# Reshaping a nanobody against universal stress protein A

The target is universal stress protein A from Chloroflexota: MFKRILVALDGSTHSQRSFEYAKDLTLKYSAQLVLIHAFGPIPRELGSPIIEQIEAHAVEEGRRIVEQAQAQLANMNLNVTTEILEGPAAEAILRTAETYTCDLIVLGSRGLGTFEGLLLGSVSNTVLQHAKIPVLIVK

The starting binder is a nanobody: QVQLQESGGGLVQAGGSLRLSCAASGSIADFELVGWYRQAPGKQREFVAISLKTGDLYAGSVKGRFTISRDNAKNTVYLQMNSLEPEDTAVYYCNVYRRGTLYWGQGTQVTVSA

Modelled complex:
């Protein structure tokens, strides 16, 4: 039985599909749901004030992605937590899963930047290799 | 992987104009940032002009004289430099930023003589 499910969102079609599975499992197990969006990391060589402007834009886009997912959960009486974090996405996912004591990670097989033809994107491959809990990869 | 190649640099007299071009090996339409930085001898690389989806930014020293633009059909970024001054002498680098990765060009020399 899953009690706290984490799903990673990046705005892609694969991300929307993984969210749909996470939503269904959350309902079926009466679990808590953690939504995470990771952006960046932002290159330091851009310097100030450019770094801050890129960060502000990334946070705003992450907010839009997360709010769009939350809207799809309206009227479902679910316990939902959201996180928008900078960093390498795999690290952010793994740390957040530990912080909230999640017992399932749900993510797409590929993200926005993944080449056609790869079995797994770099984020999903890294999470699968390092996670200490079950990982559901949605194609 | 994006490769960038600058061109259009050279020697110009003060008050003159140059247009720098930066050709990208792939589409630039989805880049979060395209920009120009410069490095004068003995100085740190500094911001010149940046084009973001929310608007263009310029360093104070070049505002009103330089204009950044892009042609998505040609995958090319431009820097129009007018009213050039000897203080504009530097190697000019283009860059693009997409999904956590910053790509730099090799640089083109601009020299402004008095």
């Amino acid at each position: 039985m899953f009690k706290r499910i984490l799903v990673a969102l990046d705005g892609s079609t694969h991300s929307q599909r993984s969210f749909e599975y996470a939503k269904d499992l959350t309902l079926k197990y009466s679990a808590q749901l953690v939504l995470i969006h990771a952006f960046g990391p932002i290159p330091r060589e851009l310097g100030s004030p450019i770094i801050e402007q890129i960060e502000a834009h990334a946070v705003e886009e992450g907010r839009r992605i997360v709010e769009q997912a939350q809207a799809q959960l309206a009227n479902m009486n679910l316990n939902v937590t959201t996180e928008i974090l900078e960093g390498p996405a795999a690290e952010a996912i793994l740390r957040t899963a530990e912080t909230y004591t999640c017992d399932l990670i749900v993510l797409g097989s590929r993200g926005l930047g993944t080449f056609e033809g790869l079995l797994l994107g770099s984020v999903s491959n890294t999470v699968l290799q390092h996670a200490k809990i079950p990982v559901l990869i949605v194609k | 992987q994006v490769q960038l190649q600058e061109s259009g640099g050279g020697l110009v007299q003060a008050g003159g104009s140059l247009r720098l071009s930066c050709a990208a090996s792939g589409s630039i339409a989805d880049f979060e940032l395209v920009g120009w930085y410069r490095q004068a001898p003995g100085k740190q690389r500094e911001f010149v002009a940046i084009s973001l989806k929310t608007g263009d930014l310029y360093a104070g020293s070049v505002k009103g004289r330089f204009t950044i633009s892009r042609d998505n059909a040609k995958n090319t970024v431009y820097l129009q430099m007018n009213s050039l001054e000897p203080e504009d002498t530097a190697v000019y680098y283009c860059n693009v930023y997409r999904r956590g990765t910053l790509y730099w060009g090799q640089g083109t020399q601009v020299t402004v003589s008095a």

Numbering runs sequentially along each chain, not by an antibody scheme. The target site combines a loop bearing P41, I42 and P43 with helical residues including E45, L46, I50, Q53 and I54. Initially, binder L33, Y37 and L102 gather around target L46, and Y37 hydrogen-bonds to its backbone.

All structures are models, and every statement about binding is a prediction from the computed interface, not a measurement. Each mutant is compared with the template, the best design so far. Swaps always name binder residues.

## 1. Y97R and L102R

In CDR3, Y97 rests on target P43 and I54, and L102 on P43, E45 and L46. Replacing both with arginine is expected to hurt. No reliable pose emerges; two charges may sit badly on this largely nonpolar patch.

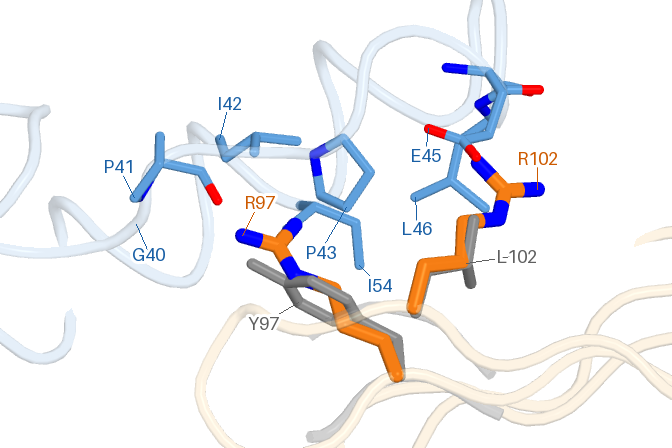
Y97R and L102R overlaid on the template pose near target P43, E45 and L46, with old side chains gray, new ones orange and target residues blue. Dashes in these pictures mark polar contacts in a single prediction; only those that persist from model to model count as bonds in the text.

## 2. I50R and L102G

Binder I50, in CDR2, meets the target's own I50, while L102 covers target P43, E45 and L46. This mutant is a poorer predicted binder. Its placement is uncertain, but both swaps remove hydrophobic side chains, a plausible cost.

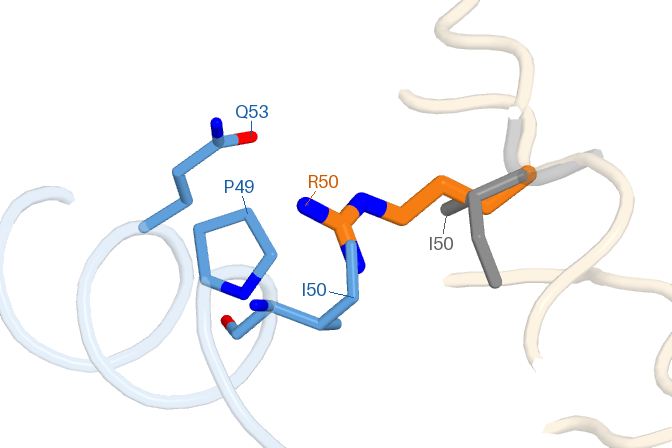
I50R overlaid on the template pose beside target P49, I50 and Q53.

## 3. L52Y and G55A

In CDR2, L52 only grazes target Q53 and I54, and G55 makes no lasting contact. The pair is predicted to boost binding and becomes the template.

The pose shifts. Y52 lies against target I54, H57 and A58, A55 touches H57, and binder I50 gains target L46 and I54. Binder Y97 lets go of target I54, and W104 of E45. Broader coverage of the helix probably outweighs those losses, though neither swap can claim sole credit.

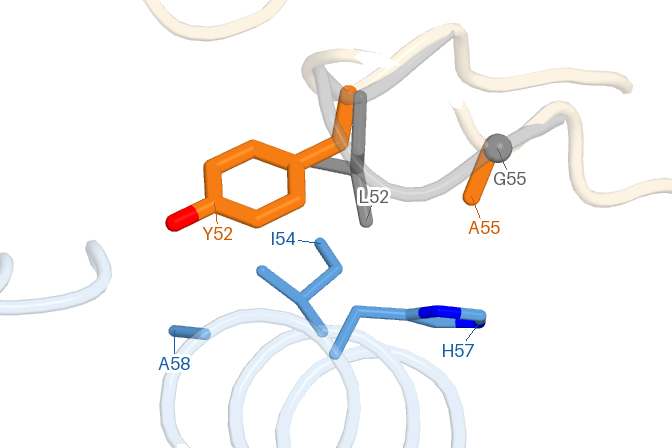
L52Y and G55A by target I54, H57 and A58, with the old binder overlaid on the new pose.

## 4. I50L and Y52H

Binder I50 now touches target L46, I50 and I54, and Y52 spans I54, H57 and A58. The mutant is expected to be a much weaker binder. The model cannot place it confidently; leucine's different branching or histidine's smaller, more polar ring could spoil the fit.

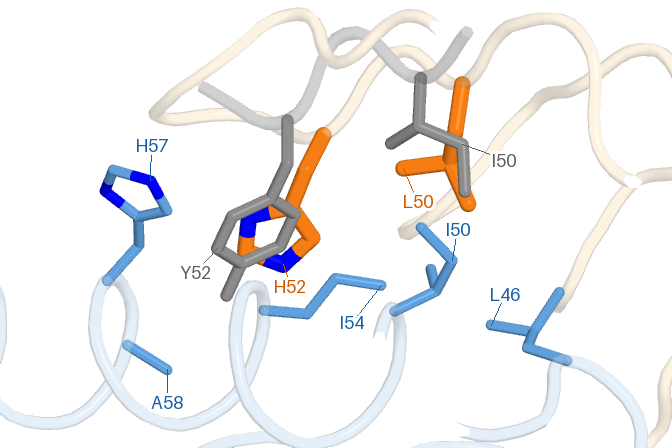
I50L and Y52H near target L46, I50, I54, H57 and A58.

## 5. Y52G and Y97I

Y52 covers target I54, H57 and A58, while Y97 contacts P43 and hydrogen-bonds to the P41 backbone. Losing both tyrosines is predicted to diminish binding. The pose is unresolved, but glycine offers no side chain and isoleucine no hydroxyl to replace those interactions.

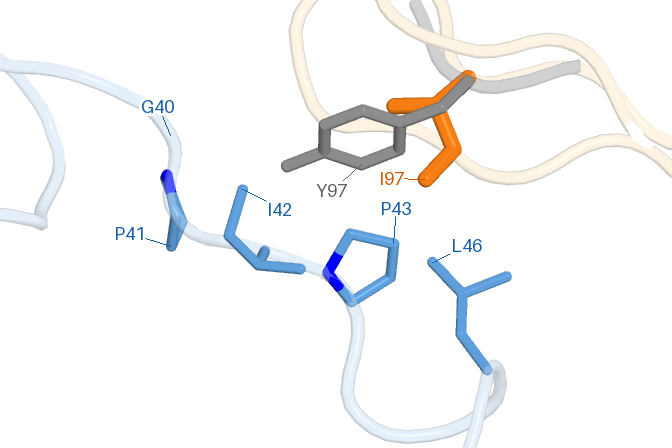
Y97I overlaid on the template pose near target P41, I42 and P43.

## 6. I50V and L102F

Binder I50 and L102 both touch target L46, along with its neighbors. These swaps are expected to hurt badly, and no dependable pose results. Both remain hydrophobic, so shape probably matters: valine may leave a gap, or phenylalanine may crowd the site.

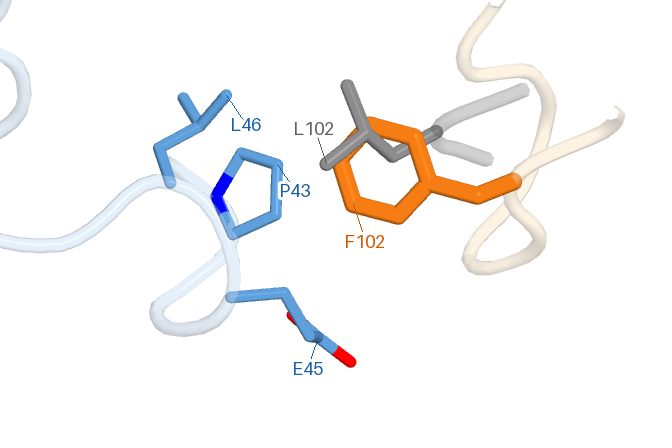
L102F beside target P43, E45 and L46.

## 7. L57N

Binder L57, in CDR2, leans on target Q53. Asparagine makes a poorer predicted binder. Without a trustworthy pose, I can only infer that a polar amide suits this helix face less well than a nonpolar side chain.

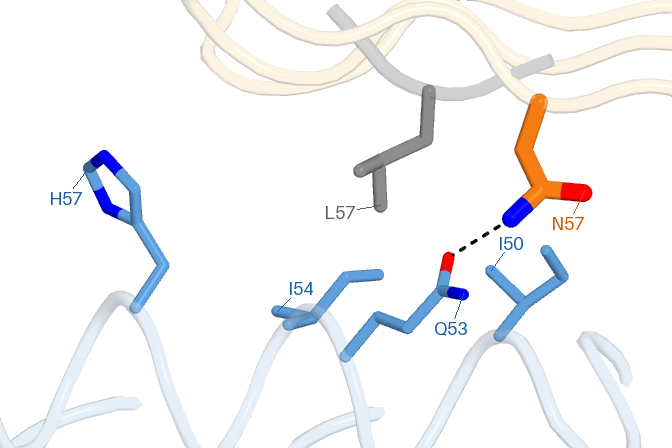
L57N near target I50, Q53, I54 and H57.

## 8. R99L and L102F

R99, in CDR3, hydrogen-bonds to the backbone of target G113, and L102 sits on P43, E45 and L46. The combination is predicted to diminish binding sharply, leaving the pose uncertain. Leucine cannot supply arginine's hydrogen bond, and L102F again falls under suspicion, though it is never tested alone.

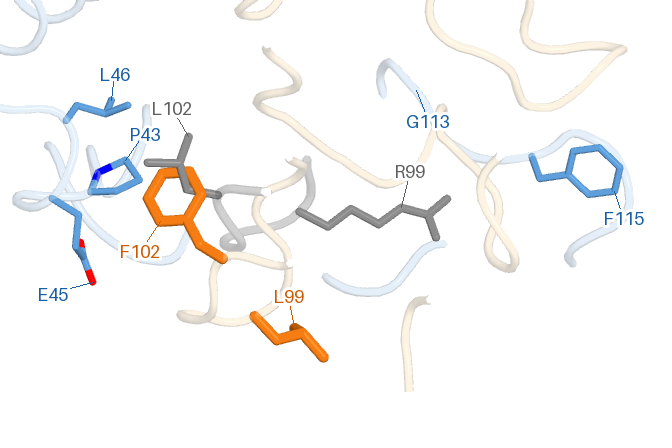
R99L and L102F with target P43, E45, L46, G113 and F115.

## 9. Y52G and L57I

Y52 contacts target I54, H57 and A58, and binder L57 contacts Q53. This mutant is expected to be a far weaker binder. No convincing pose is found. Removing the ring is a likely cost, and isoleucine's branching may add to it.

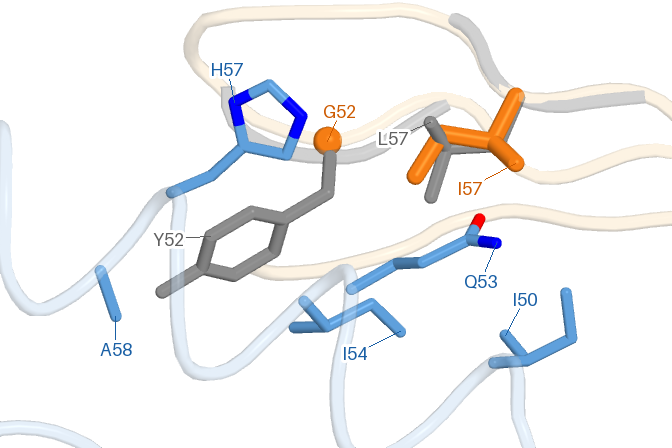
Y52G and L57I overlaid on the template pose along target Q53, I54, H57 and A58.

## 10. G100L

G100, in CDR3, has no persistent target contact. Leucine here is expected to help, and the template now includes it. L100 settles on target P41, while binder Y52 gains target I42 and binder L57 gains H57. Covering the nonpolar proline ring probably extends the interface usefully.

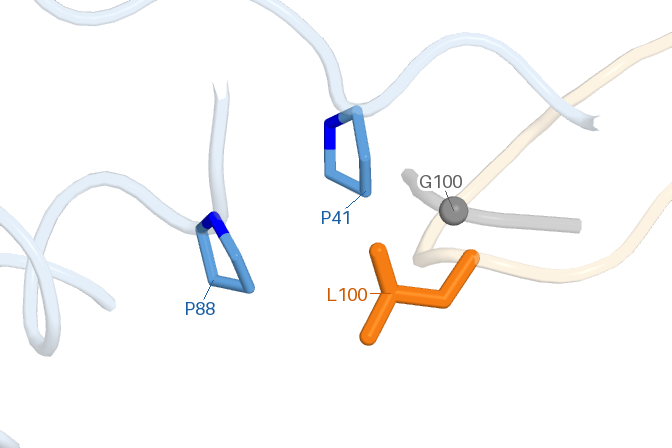
G100L with target P41 and P88.

## 11. D56E and L57F

In CDR2, D56 makes no steady contact, whereas L57 now reaches target I50, Q53, I54 and H57. The mutant is a better predicted binder, so both swaps carry forward.

F57 keeps the same partners, E56 remains unengaged, and Y52 picks up contact with target H57. The broad phenyl ring may fit the helix more snugly, but its effect is not separated from that of D56E.

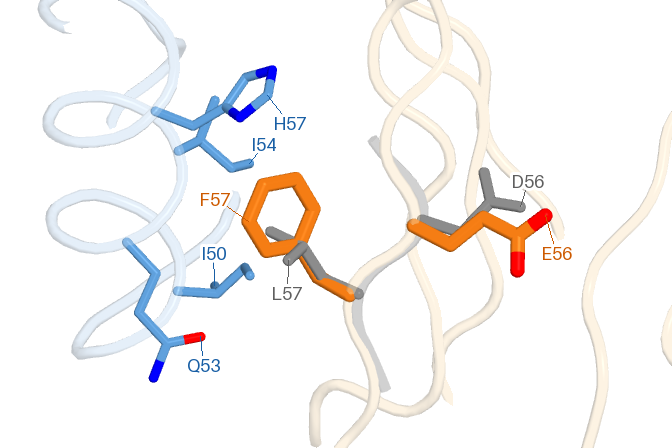
D56E and L57F near target I50, Q53, I54 and H57.

## 12. F57M and L102S

F57 lies across target I50, Q53, I54 and H57, and L102 against E45 and L46. These swaps are expected to hurt considerably. The pose is unreliable; flexible methionine may replace the ring poorly, and small, polar serine offers little nonpolar surface.

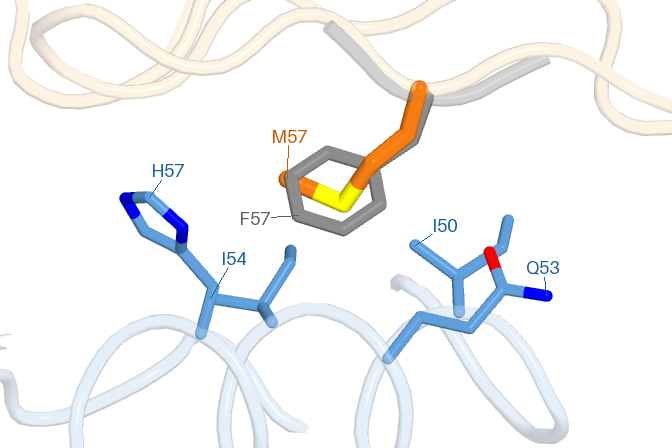
F57M beside target I50, Q53, I54 and H57.

## 13. L102R

This time L102, on target E45 and L46, changes alone. Arginine is predicted to diminish binding greatly.

R102 hardly reaches either residue, despite the opposite charge on E45. Binder Y37 loses both its packing and its backbone hydrogen bond with target L46, and binder I50 loses target I54. New contacts from binder L33 to P43, and Y97 to E45 and L46, apparently cannot compensate. Leucine seems to hold this cluster together.

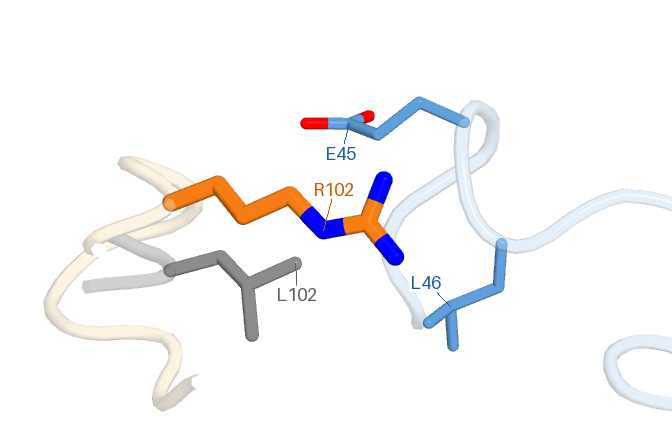
L102R beside target E45 and L46.

## 14. N95G

N95, in CDR3, just brushes target L46. The glycine mutant is expected to be a weaker binder. G95 has no stable contact and binder L102 loses target L46, although the two I50 residues meet again. Asparagine may support the surrounding packing indirectly.

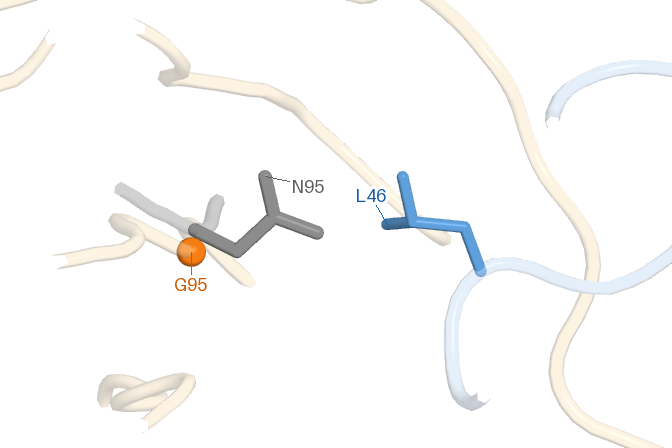
N95G near target L46.

## 15. L33Y and Y97E

L33, in CDR1, touches target L46, while Y97 contacts P43 and hydrogen-bonds to the P41 backbone. The result is a much poorer predicted binder.

Y33 reaches target P43, L46 and I54, but E97 keeps only P43. Binder I50 loses target I54, and Y52 loses I42 and A58. The missing hydrogen bond, the new charge or the bulkier Y33 could each be responsible.

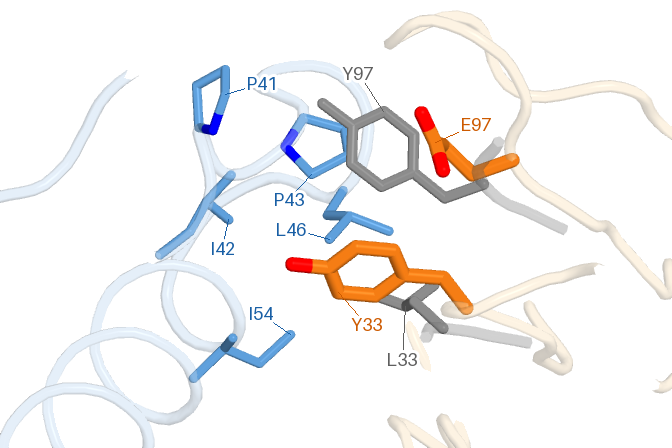
L33Y and Y97E with target P41, I42, P43, L46 and I54.

## 16. D30R and F57E

D30, in CDR1, has no regular partner, while F57 covers target I50, Q53, I54 and H57. Together the swaps are expected to hurt severely.

R30 reaches target F115, and the two I50 residues touch. E57 keeps target Q53 and hydrogen-bonds to H57, but abandons I50 and I54. That lost hydrophobic cover is the likelier cause, though D30R may contribute.

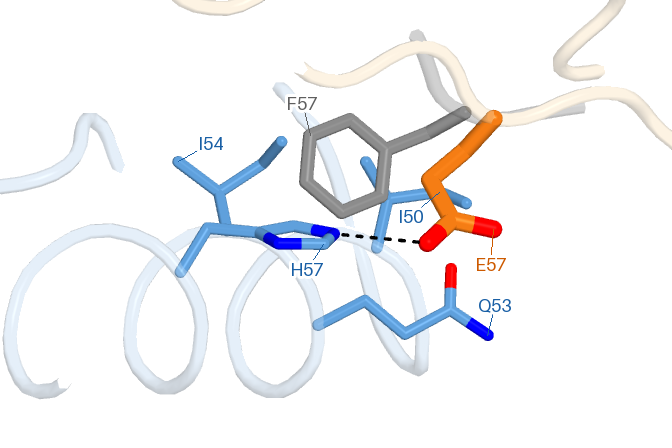
F57E beside target I50, Q53, I54 and H57.

## 17. D30M

The unengaged D30 now changes alone, to methionine. Predicted binding is essentially unchanged, and the template stays. M30 does touch target F115, but the contacts do not explain why this brings no gain.

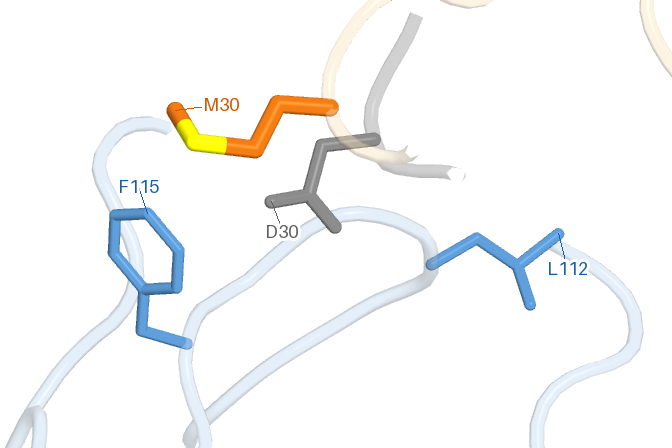
D30M near target L112 and F115.

## What the predictions favor

The best design is mutant 11, carrying L52Y, G55A, D56E, L57F and G100L. It has a confidently modeled interface and is expected to be a far stronger binder than the start: QVQLQESGGGLVQAGGSLRLSCAASGSIADFELVGWYRQAPGKQREFVAISYKTAEFYAGSVKGRFTISRDNAKNTVYLQMNSLEPEDTAVYYCNVYRRLTLYWGQGTQVTVSA

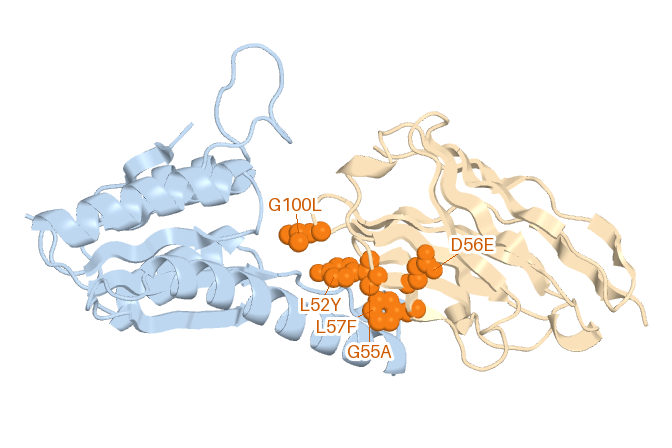
The final complex, with the target pale blue, the binder pale orange and side chains that differ from the start as orange spheres.

The predictions favor closely fitted nonpolar side chains around target L46, supplied by binder L33, Y37, I50 and L102, with Y37 also bonding to the backbone. Nearby, binder F47 covers target I50 and W104 hydrogen-bonds to E45. Along the helix from target I50 to A58, the favored arrangement is aromatic rings at binder 52 and 57, with a small alanine at 55. The target's proline loop suits leucine at binder 100 and tyrosine at 97, which bonds to the P41 backbone.

The models argue against arginine at binder 102, a polar residue at 57 and glycine at 95. Every mutant replacing binder I50, Y52, Y97 or L102 is also predicted to bind less well, even with conservative swaps, although most of that evidence comes from pairs. Extra contacts at the edge, as with target F115, bring no predicted benefit here and should not be bought at the expense of the central packing.